# Interface mutations in a nanobody designed against an SMI1/KNR4 family protein

The target is an SMI1/KNR4 family protein from Enterobacter.

Target sequence: MDRVELQNELYKLNIPRDSYSIDGVEDEALCLILDGGLWRVFYSEHGKRTEVEFFATESDACQSFLARITKWF

Starting nanobody, numbered sequentially along the chain: EVQLVESGGGLVQPGGSLRLSCAASGFSLGGKNAIGWVRRAPGKGEELVARIIPYYGITSYADSVKGRFTISADISKNTAYLQMNSLRVEDTAVYYCARGNPFARSFYSAMTYWGQGTLVTVSS

Predicted complex (target, then binder):
């Protein structure tokens, strides 16, 4: 799974657009970025990154992102 | 300062009803926060009973209470509620209101603030 496929799944599942950010950091949102050679999934709260997960591959990061966000929606 | 104050606990017979209240101060329930009810009973550990994210209008419930309990929020009073119907002896517990990160891997790992708890006893 890559980020394009992830974005398509989030759209199909009607996940609120202001609840996440792919390739960016938005406050009060679940974020997915590539930084320093590592894929990172985290929740941004008031400029702080919480519950950060690190992945070597895009696929693992996208799968974790999808699992985390769909658990609550 | 963020505070959560629970009320509405008491003694009730099986099959009865209670409504718990969680009055919030120091933040708006209308934000993207998750508000949840957690109960602790002797010998059972902690259980997330119900959760609401008022900003998105979504709720979720533990299987043990689905169809019997309803979580809601009144933004104008900055208060969350747990309506408990068809109460059973196994619902006996201290009920805590908590505020947490809506997209954490678990509600407990992201929980920032807790109330002091309100006791619900279901007994004949």
């Amino acid at each position: 799974m890559d980020r394009v496929e992830l974005q398509n799944e989030l759209y199909k599942l009607n996940i609120p657009r202001d609840s996440y950010s792919i390739d960016g950091v938005e406050d009060e949102a679940l974020c997915l970025i590539l930084d320093g050679g590592l894929w990172r999934v985290f929740y941004s709260e008031h400029g702080k990154r919480t519950e950060v997960e690190f992945f070597a591959t895009e696929s693992d990061a996208c799968q974790s992102f999808l699992a985390r966000i769909t658990k609550w929606f | 300062e963020v505070q959560l104050v629970e009320s509405g606990g008491g003694l009730v017979q099986p099959g009865g009803s209670l409504r718990l209240s969680c009055a919030a101060s120091g933040f708006s329930l209308g934000g993207k926060n998750a508000i949840g009810w957690v109960r602790r009973a002797p010998g059972k550990g902690e259980e997330l009973v119900a959760r609401i994210i008022p900003y998105y209008g979504i709720t979720s419930y533990a299987d043990s209470v689905k169809g019997r309990f309803t979580i809601s929020a009144d933004i104008s009073k900055n208060t969350a509620y747990l309506q408990m119907n068809s109460l059973r002896v196994e619902d006996t517990a201290v009920y805590y209101c908590a505020r947490g990160n809506p997209f954490a891997r678990s509600f407990y790992s992201a929980m920032t603030y807790w109330g002091q708890g309100t006791l619900v006893t279901v007994s004949s």

All structures and effects on binding are computed, and should be read as plausible estimates rather than measurements.

## Round 1: asparagine in place of Tyr55, valine in place of Phe103

The predicted grip of the Asn55/Val103 variant loosens relative to the starting design, which remains the baseline. Originally, binder Tyr55 in CDR2 hydrogen-bonds to target Asp18, while Phe103 in CDR3 rests against target Ser19, Tyr43, Trp72 and Phe73. Both replacements are smaller and nonaromatic, and the variant cannot be placed reliably on the target.

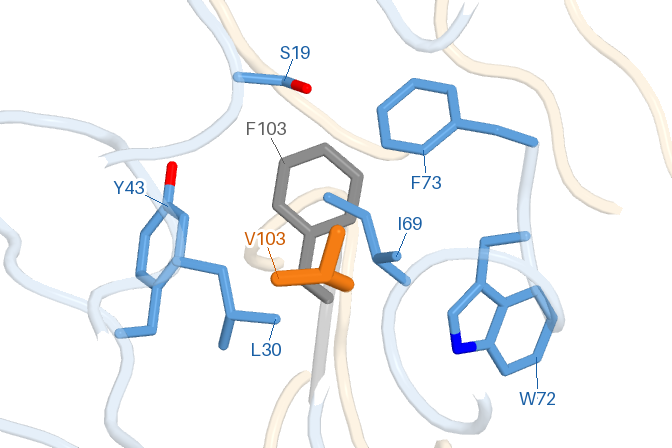
Valine (orange) in place of binder Phe103 (gray), with target Tyr43, Trp72 and Phe73 among the residues in blue. Here and below, any dashes link polar atoms that lie close in one sampled model; a bond that most other predictions lack is treated as absent in the text.

## Round 2: alanine in place of Tyr55, leucine in place of Phe103

The Ala55/Leu103 variant is predicted to bind worse and is dropped. Its pose is uncertain, so any explanation is an inference: alanine has no side-chain donor for target Asp18, and leucine, although hydrophobic, offers no flat ring to the target's aromatic cluster.

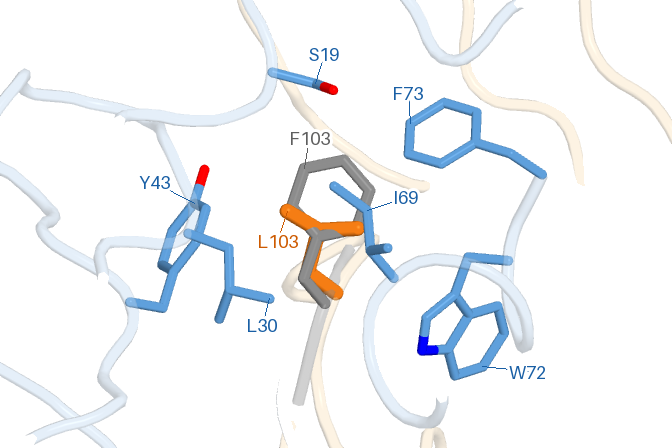
Leucine in place of binder Phe103, with target Leu30, Tyr43, Trp72 and Phe73.

## Round 3: glutamine in place of Tyr56, proline in place of Phe103

Carrying Gln56 and Pro103, the nanobody is expected to bind worse than the baseline, which stands. Binder Tyr56 in CDR2 normally covers target Pro16, Ser19 and Phe73. No dependable complex emerges; flexible, polar glutamine may cover that patch poorly, and proline may distort CDR3.

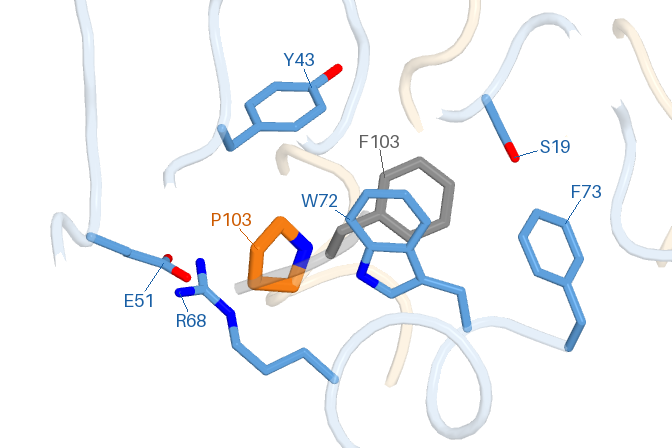
Proline in place of binder Phe103, with target Tyr43, Trp72 and Phe73.

## Round 4: tryptophan in place of Ile58, isoleucine in place of Phe107

The Trp58/Ile107 variant is modelled as about as good a binder as the baseline and is not kept. In CDR2, Trp58 retains the contact with target Phe73 and reaches target Pro16, but binder Tyr56 loses its own hold on Phe73. In CDR3, Ile107 gives up a glancing contact with target Trp72. Gains and losses may cancel.

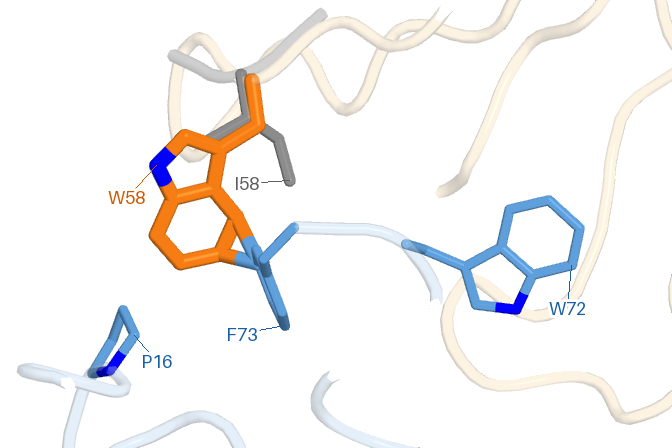
Tryptophan in place of binder Ile58, with target Pro16, Trp72 and Phe73.

## Round 5: histidine in place of Tyr56, leucine in place of Phe103

Set against the His56/Leu103 variant, the baseline remains the better predicted binder. Both original rings touch target Ser19 and Phe73, and smaller replacements may leave that surface underfilled. The new contacts cannot be established.

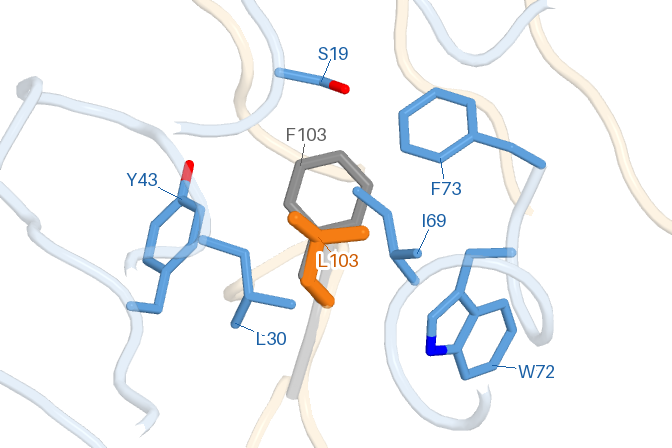
Leucine in place of binder Phe103, with target Ser19, Tyr43, Trp72 and Phe73.

## Round 6: aspartate in place of Tyr55, lysine in place of Arg105

The Asp55/Lys105 variant performs worse in prediction and is discarded. Binder Arg105 in CDR3 forms a salt bridge with target Glu53 and lies against target Arg68. Lysine keeps the charge with less reach, while Asp55 could repel target Asp18. No trustworthy pose is available to test either idea.

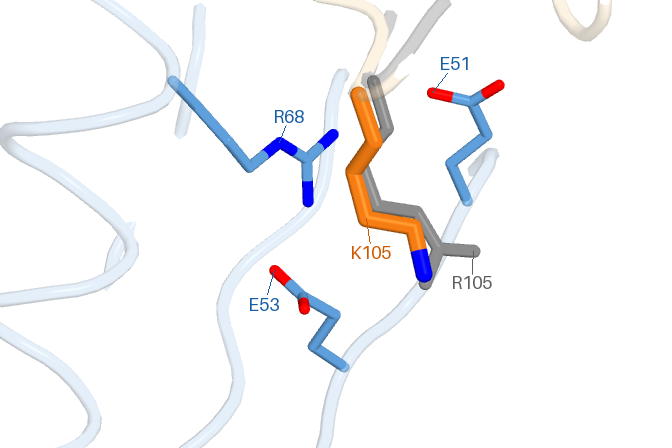
Lysine in place of binder Arg105, with target Glu51, Glu53 and Arg68.

## Round 7: valine in place of Ile58, arginine in place of Asn101

The computed grip of the Val58/Arg101 variant tightens, and it becomes the baseline. In CDR3, Asn101 touches target Tyr43 and hydrogen-bonds to target Thr50; arginine lies along both and adds a salt bridge to target Glu45. Val58 still meets target Phe73. The charge pair may outweigh the hydrogen bonds lost at target Trp72, although neither mutation is tested alone.

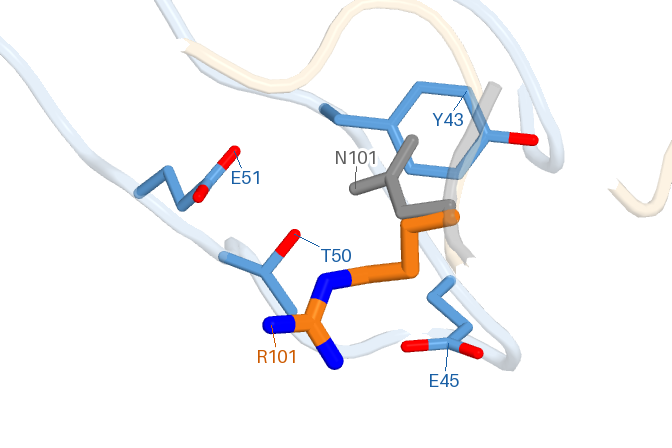
Arginine in place of binder Asn101, with target Tyr43, Glu45 and Thr50.

## Round 8: glutamate in place of Arg51, tryptophan in place of Pro102

This variant is predicted to bind worse and is set aside. Binder position 51 in CDR2 still touches target Trp72, but glutamate cannot donate arginine's hydrogen bond to the backbone of target Lys71. Pro102 in CDR3 sits against target Tyr43 and Trp72, whereas tryptophan finds no lasting contact, perhaps because it is too bulky.

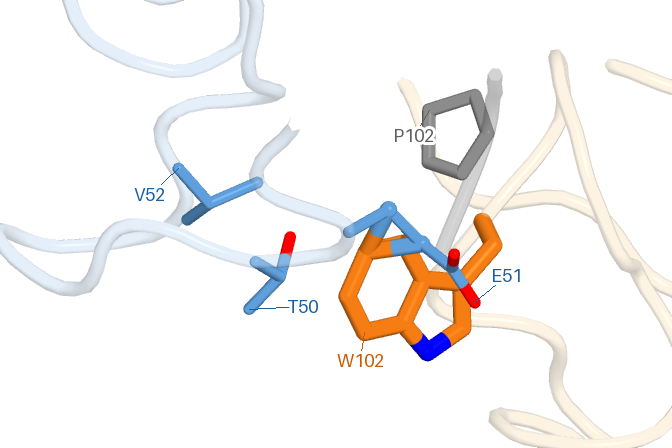
Tryptophan in place of binder Pro102, with the old binder overlaid on the new pose near target Thr50, Glu51 and Val52.

## Round 9: leucine in place of Tyr55, serine in place of Ala104

Carrying Leu55 and Ser104, the nanobody is expected to bind worse, so the baseline holds. Leucine loses tyrosine's packing and hydrogen bond with target Asp18. Position 104 in CDR3, previously marginal, gains a backbone hydrogen bond to target Trp72, and binder Tyr56 now bonds to Asp18, but these apparently do not compensate.

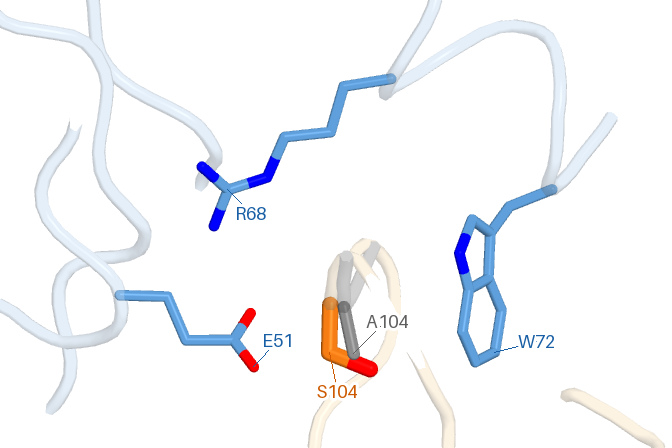
Serine in place of binder Ala104, with target Glu51, Arg68 and Trp72.

## Round 10: valine in place of Ala34, isoleucine in place of Met111

The Val34/Ile111 variant is a better predicted binder and becomes the baseline. Position 34 in CDR1 touches target Trp72 before and after, and valine may fit the indole more snugly. Neither residue at 111 in CDR3 steadily contacts the target, so any effect there is probably indirect. Binder Tyr56 gains a hydrogen bond to target Asp18. The two mutations' contributions cannot be separated.

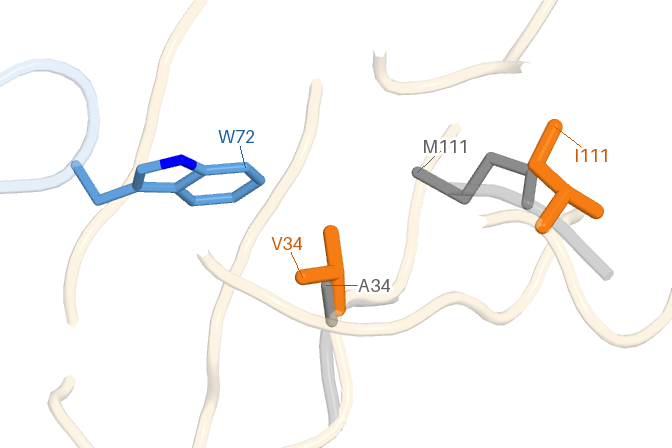
Valine in place of binder Ala34 and isoleucine in place of Met111, with target Trp72.

## Round 11: tyrosine in place of Ile53, asparagine in place of Tyr55

Compared with the Tyr53/Asn55 variant, the baseline remains by far the better predicted binder. Binder Ile53 in CDR2 leans on target Trp72. Tyrosine may crowd that spot while asparagine falls short of target Asp18, but the variant's placement is too uncertain to tell.

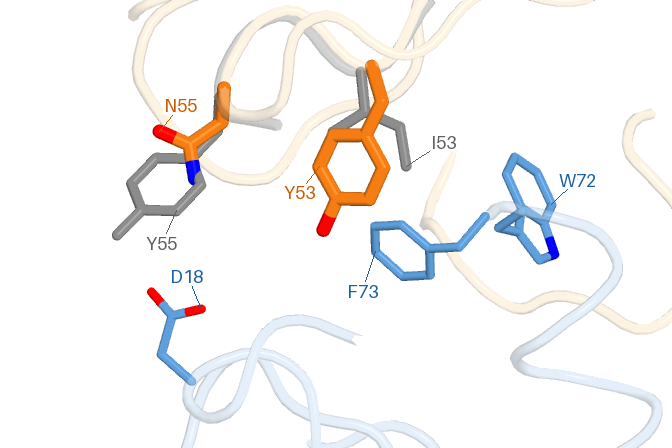
Tyrosine in place of binder Ile53 and asparagine in place of Tyr55, with target Asp18, Trp72 and Phe73.

## Round 12: isoleucine in place of Val58, histidine in place of Arg101

The Ile58/His101 variant performs worse in prediction and is dropped. Ile58 touches target Phe73 just as valine does. Histidine meets target Tyr43 and hydrogen-bonds to target Thr50 but, being shorter and mostly neutral, forms no salt bridge with target Glu45. That loss plausibly matters, as may the broken bond between binder Tyr56 and target Asp18.

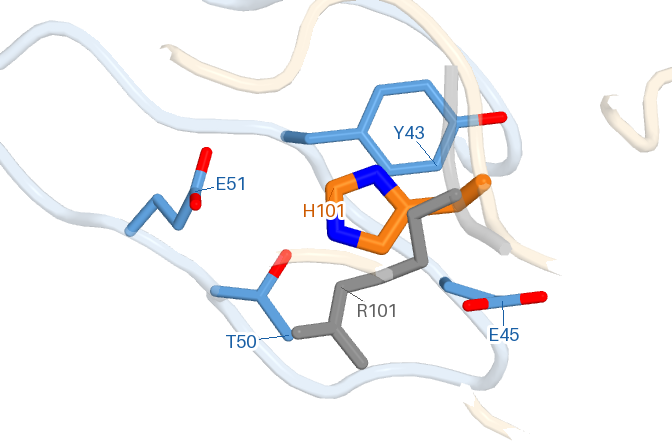
Histidine in place of binder Arg101, with target Tyr43, Glu45 and Thr50.

## Round 13: arginine in place of Tyr56, leucine in place of Ala110

The predicted grip of the Arg56/Leu110 variant loosens sharply, and the baseline stays. No reliable pose is found. Charged arginine may be a poor substitute for a ring against target Pro16 and Phe73, and leucine may not fit where Ala110 of CDR3 grazes target Glu51.

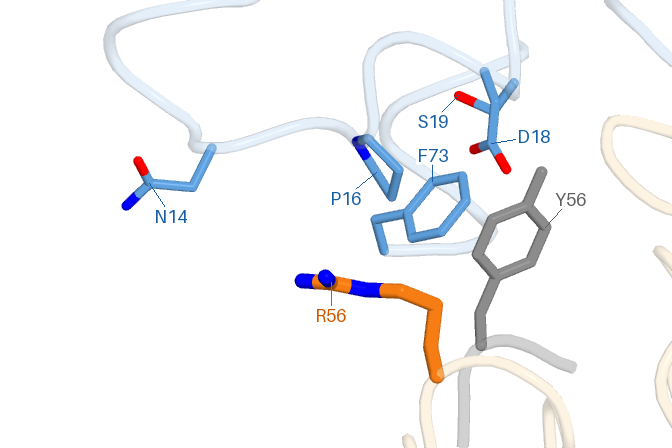
Arginine in place of binder Tyr56, with target Pro16, Asp18, Ser19 and Phe73.

## Round 14: glutamate in place of Ala104, glycine in place of Ser106

The Glu104/Gly106 variant is computed to bind worse and is discarded. Both original CDR3 residues only brush target Glu51, as glycine still does. Glu104 gains a hydrogen bond to target Thr50 but brings its negative charge against that same glutamate. Repulsion is a likely cost, and glycine may also slacken the loop.

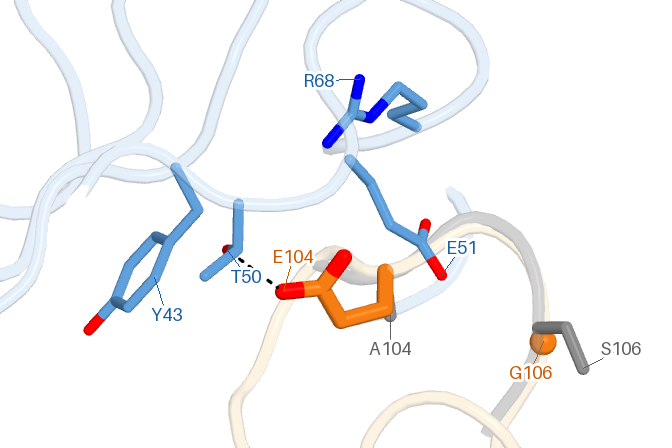
Glutamate in place of binder Ala104 and glycine in place of Ser106, with target Thr50, Glu51 and Arg68.

## Round 15: glutamate in place of Val34, methionine in place of Pro102

Carrying Glu34 and Met102, the nanobody is expected to bind much like the baseline, which is retained. Glu34 preserves the contact with target Trp72, and Met102 that with target Tyr43, possibly because flexible chains can adapt to ring faces. Nearby packing is redistributed, with binder Arg101 shifting toward target Glu51.

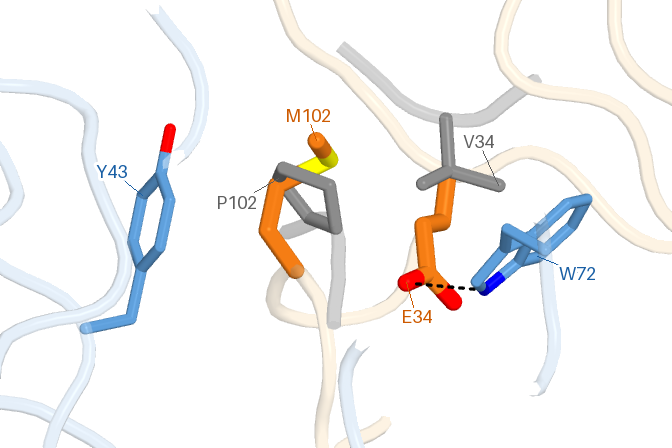
Methionine in place of binder Pro102 and glutamate in place of Val34, with target Tyr43 and Trp72.

## Round 16: isoleucine in place of both Tyr56 and Arg101

The Ile56/Ile101 variant is a far worse predicted binder and is not kept. Ile56 holds only target Phe73, giving up Pro16, Asp18 and Ser19, and binder Tyr55 also lets go of Asp18. Ile101 holds only target Tyr43, although binder Arg99 takes over the salt bridge to target Glu45. The eroded CDR2 contacts therefore seem the likelier cause.

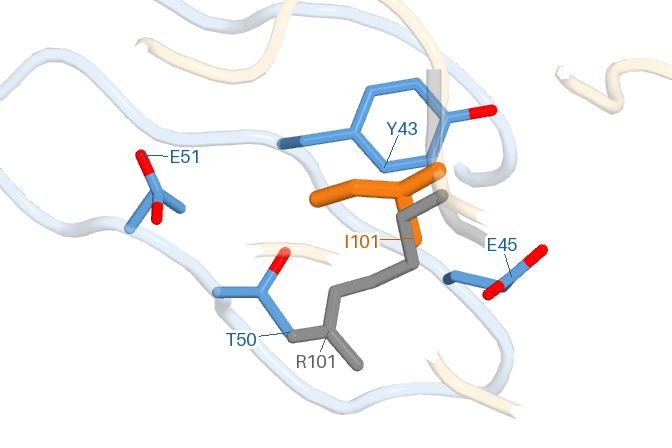
Isoleucine in place of binder Arg101, with target Tyr43, Glu45 and Thr50.

## Round 17: alanine in place of Val34, glycine in place of Phe103

Against the Ala34/Gly103 variant, the baseline remains much the better modelled binder. Ala34 still touches target Trp72. Glycine keeps a backbone hydrogen bond to target Arg68 but loses all of phenylalanine's packing against target Ser19, Leu30, Tyr43, Ile69, Trp72 and Phe73. Emptying this largely hydrophobic pocket probably explains most of the decline.

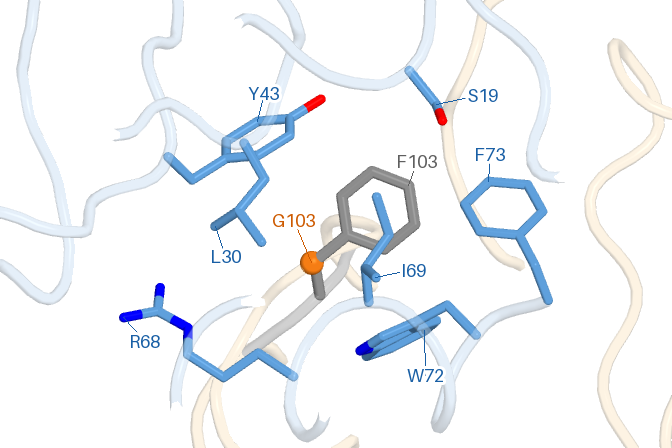
Glycine in place of binder Phe103, with target Leu30, Tyr43, Ile69, Trp72 and Phe73.

## Round 18: tyrosine in place of Thr59, isoleucine in place of Arg101

The Tyr59/Ile101 variant performs better in prediction and is carried forward. Isoleucine keeps arginine's packing against target Tyr43 and Thr50, while binder Arg99 again supplies the salt bridge to target Glu45. Dividing packing and charge between two residues may help. Position 59 in CDR2 has no stable target contact before or after, so contacts do not explain its role.

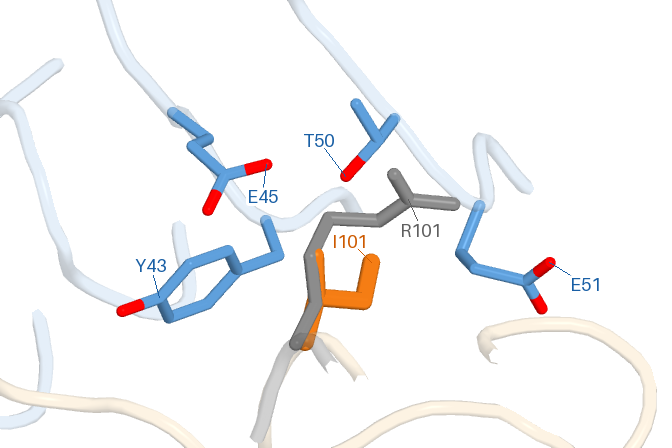
Isoleucine in place of binder Arg101, with target Tyr43, Glu45, Thr50 and Glu51.

## The design with Val34, Val58, Tyr59, Ile101 and Ile111

The round 18 variant is the best overall. It is predicted to bind far better than the starting nanobody, with moderate confidence in the modelled interface.

Final sequence: EVQLVESGGGLVQPGGSLRLSCAASGFSLGGKNVIGWVRRAPGKGEELVARIIPYYGVYSYADSVKGRFTISADISKNTAYLQMNSLRVEDTAVYYCARGIPFARSFYSAITYWGQGTLVTVSS

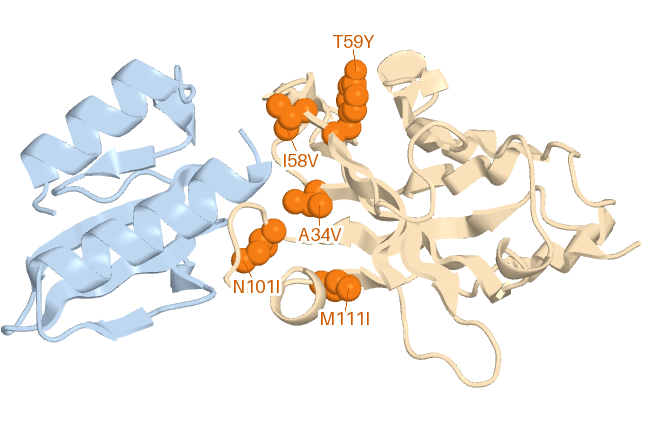
The final complex, with the target pale blue, the binder pale orange and side chains that differ from the start as orange spheres.

## What this target wants from a binder

Because mutations come in pairs, preferences at single positions are inferred. The predictions favor phenylalanine at binder position 103, filling the pocket around target Tyr43, Trp72 and Phe73. They also favor tyrosines at 55 and 56, the first bonding to target Asp18 and the second covering target Pro16, Ser19 and Phe73. Every variant that replaces one of these rings is predicted to bind worse.

Around this core, the predictions favor compact hydrophobic side chains: binder Val34, Ile53 and Val58 against target Trp72, and binder Ile101 and Pro102 against target Tyr43. The acidic strand residues suit arginine, with binder position 99 or 101 pairing with target Glu45, and binder Arg105 with target Glu51 or Glu53.

Besides loss of the rings, the changes to avoid on this evidence are acidic side chains at binder positions 51, 55 and 104, and large aromatics at 53 and 102.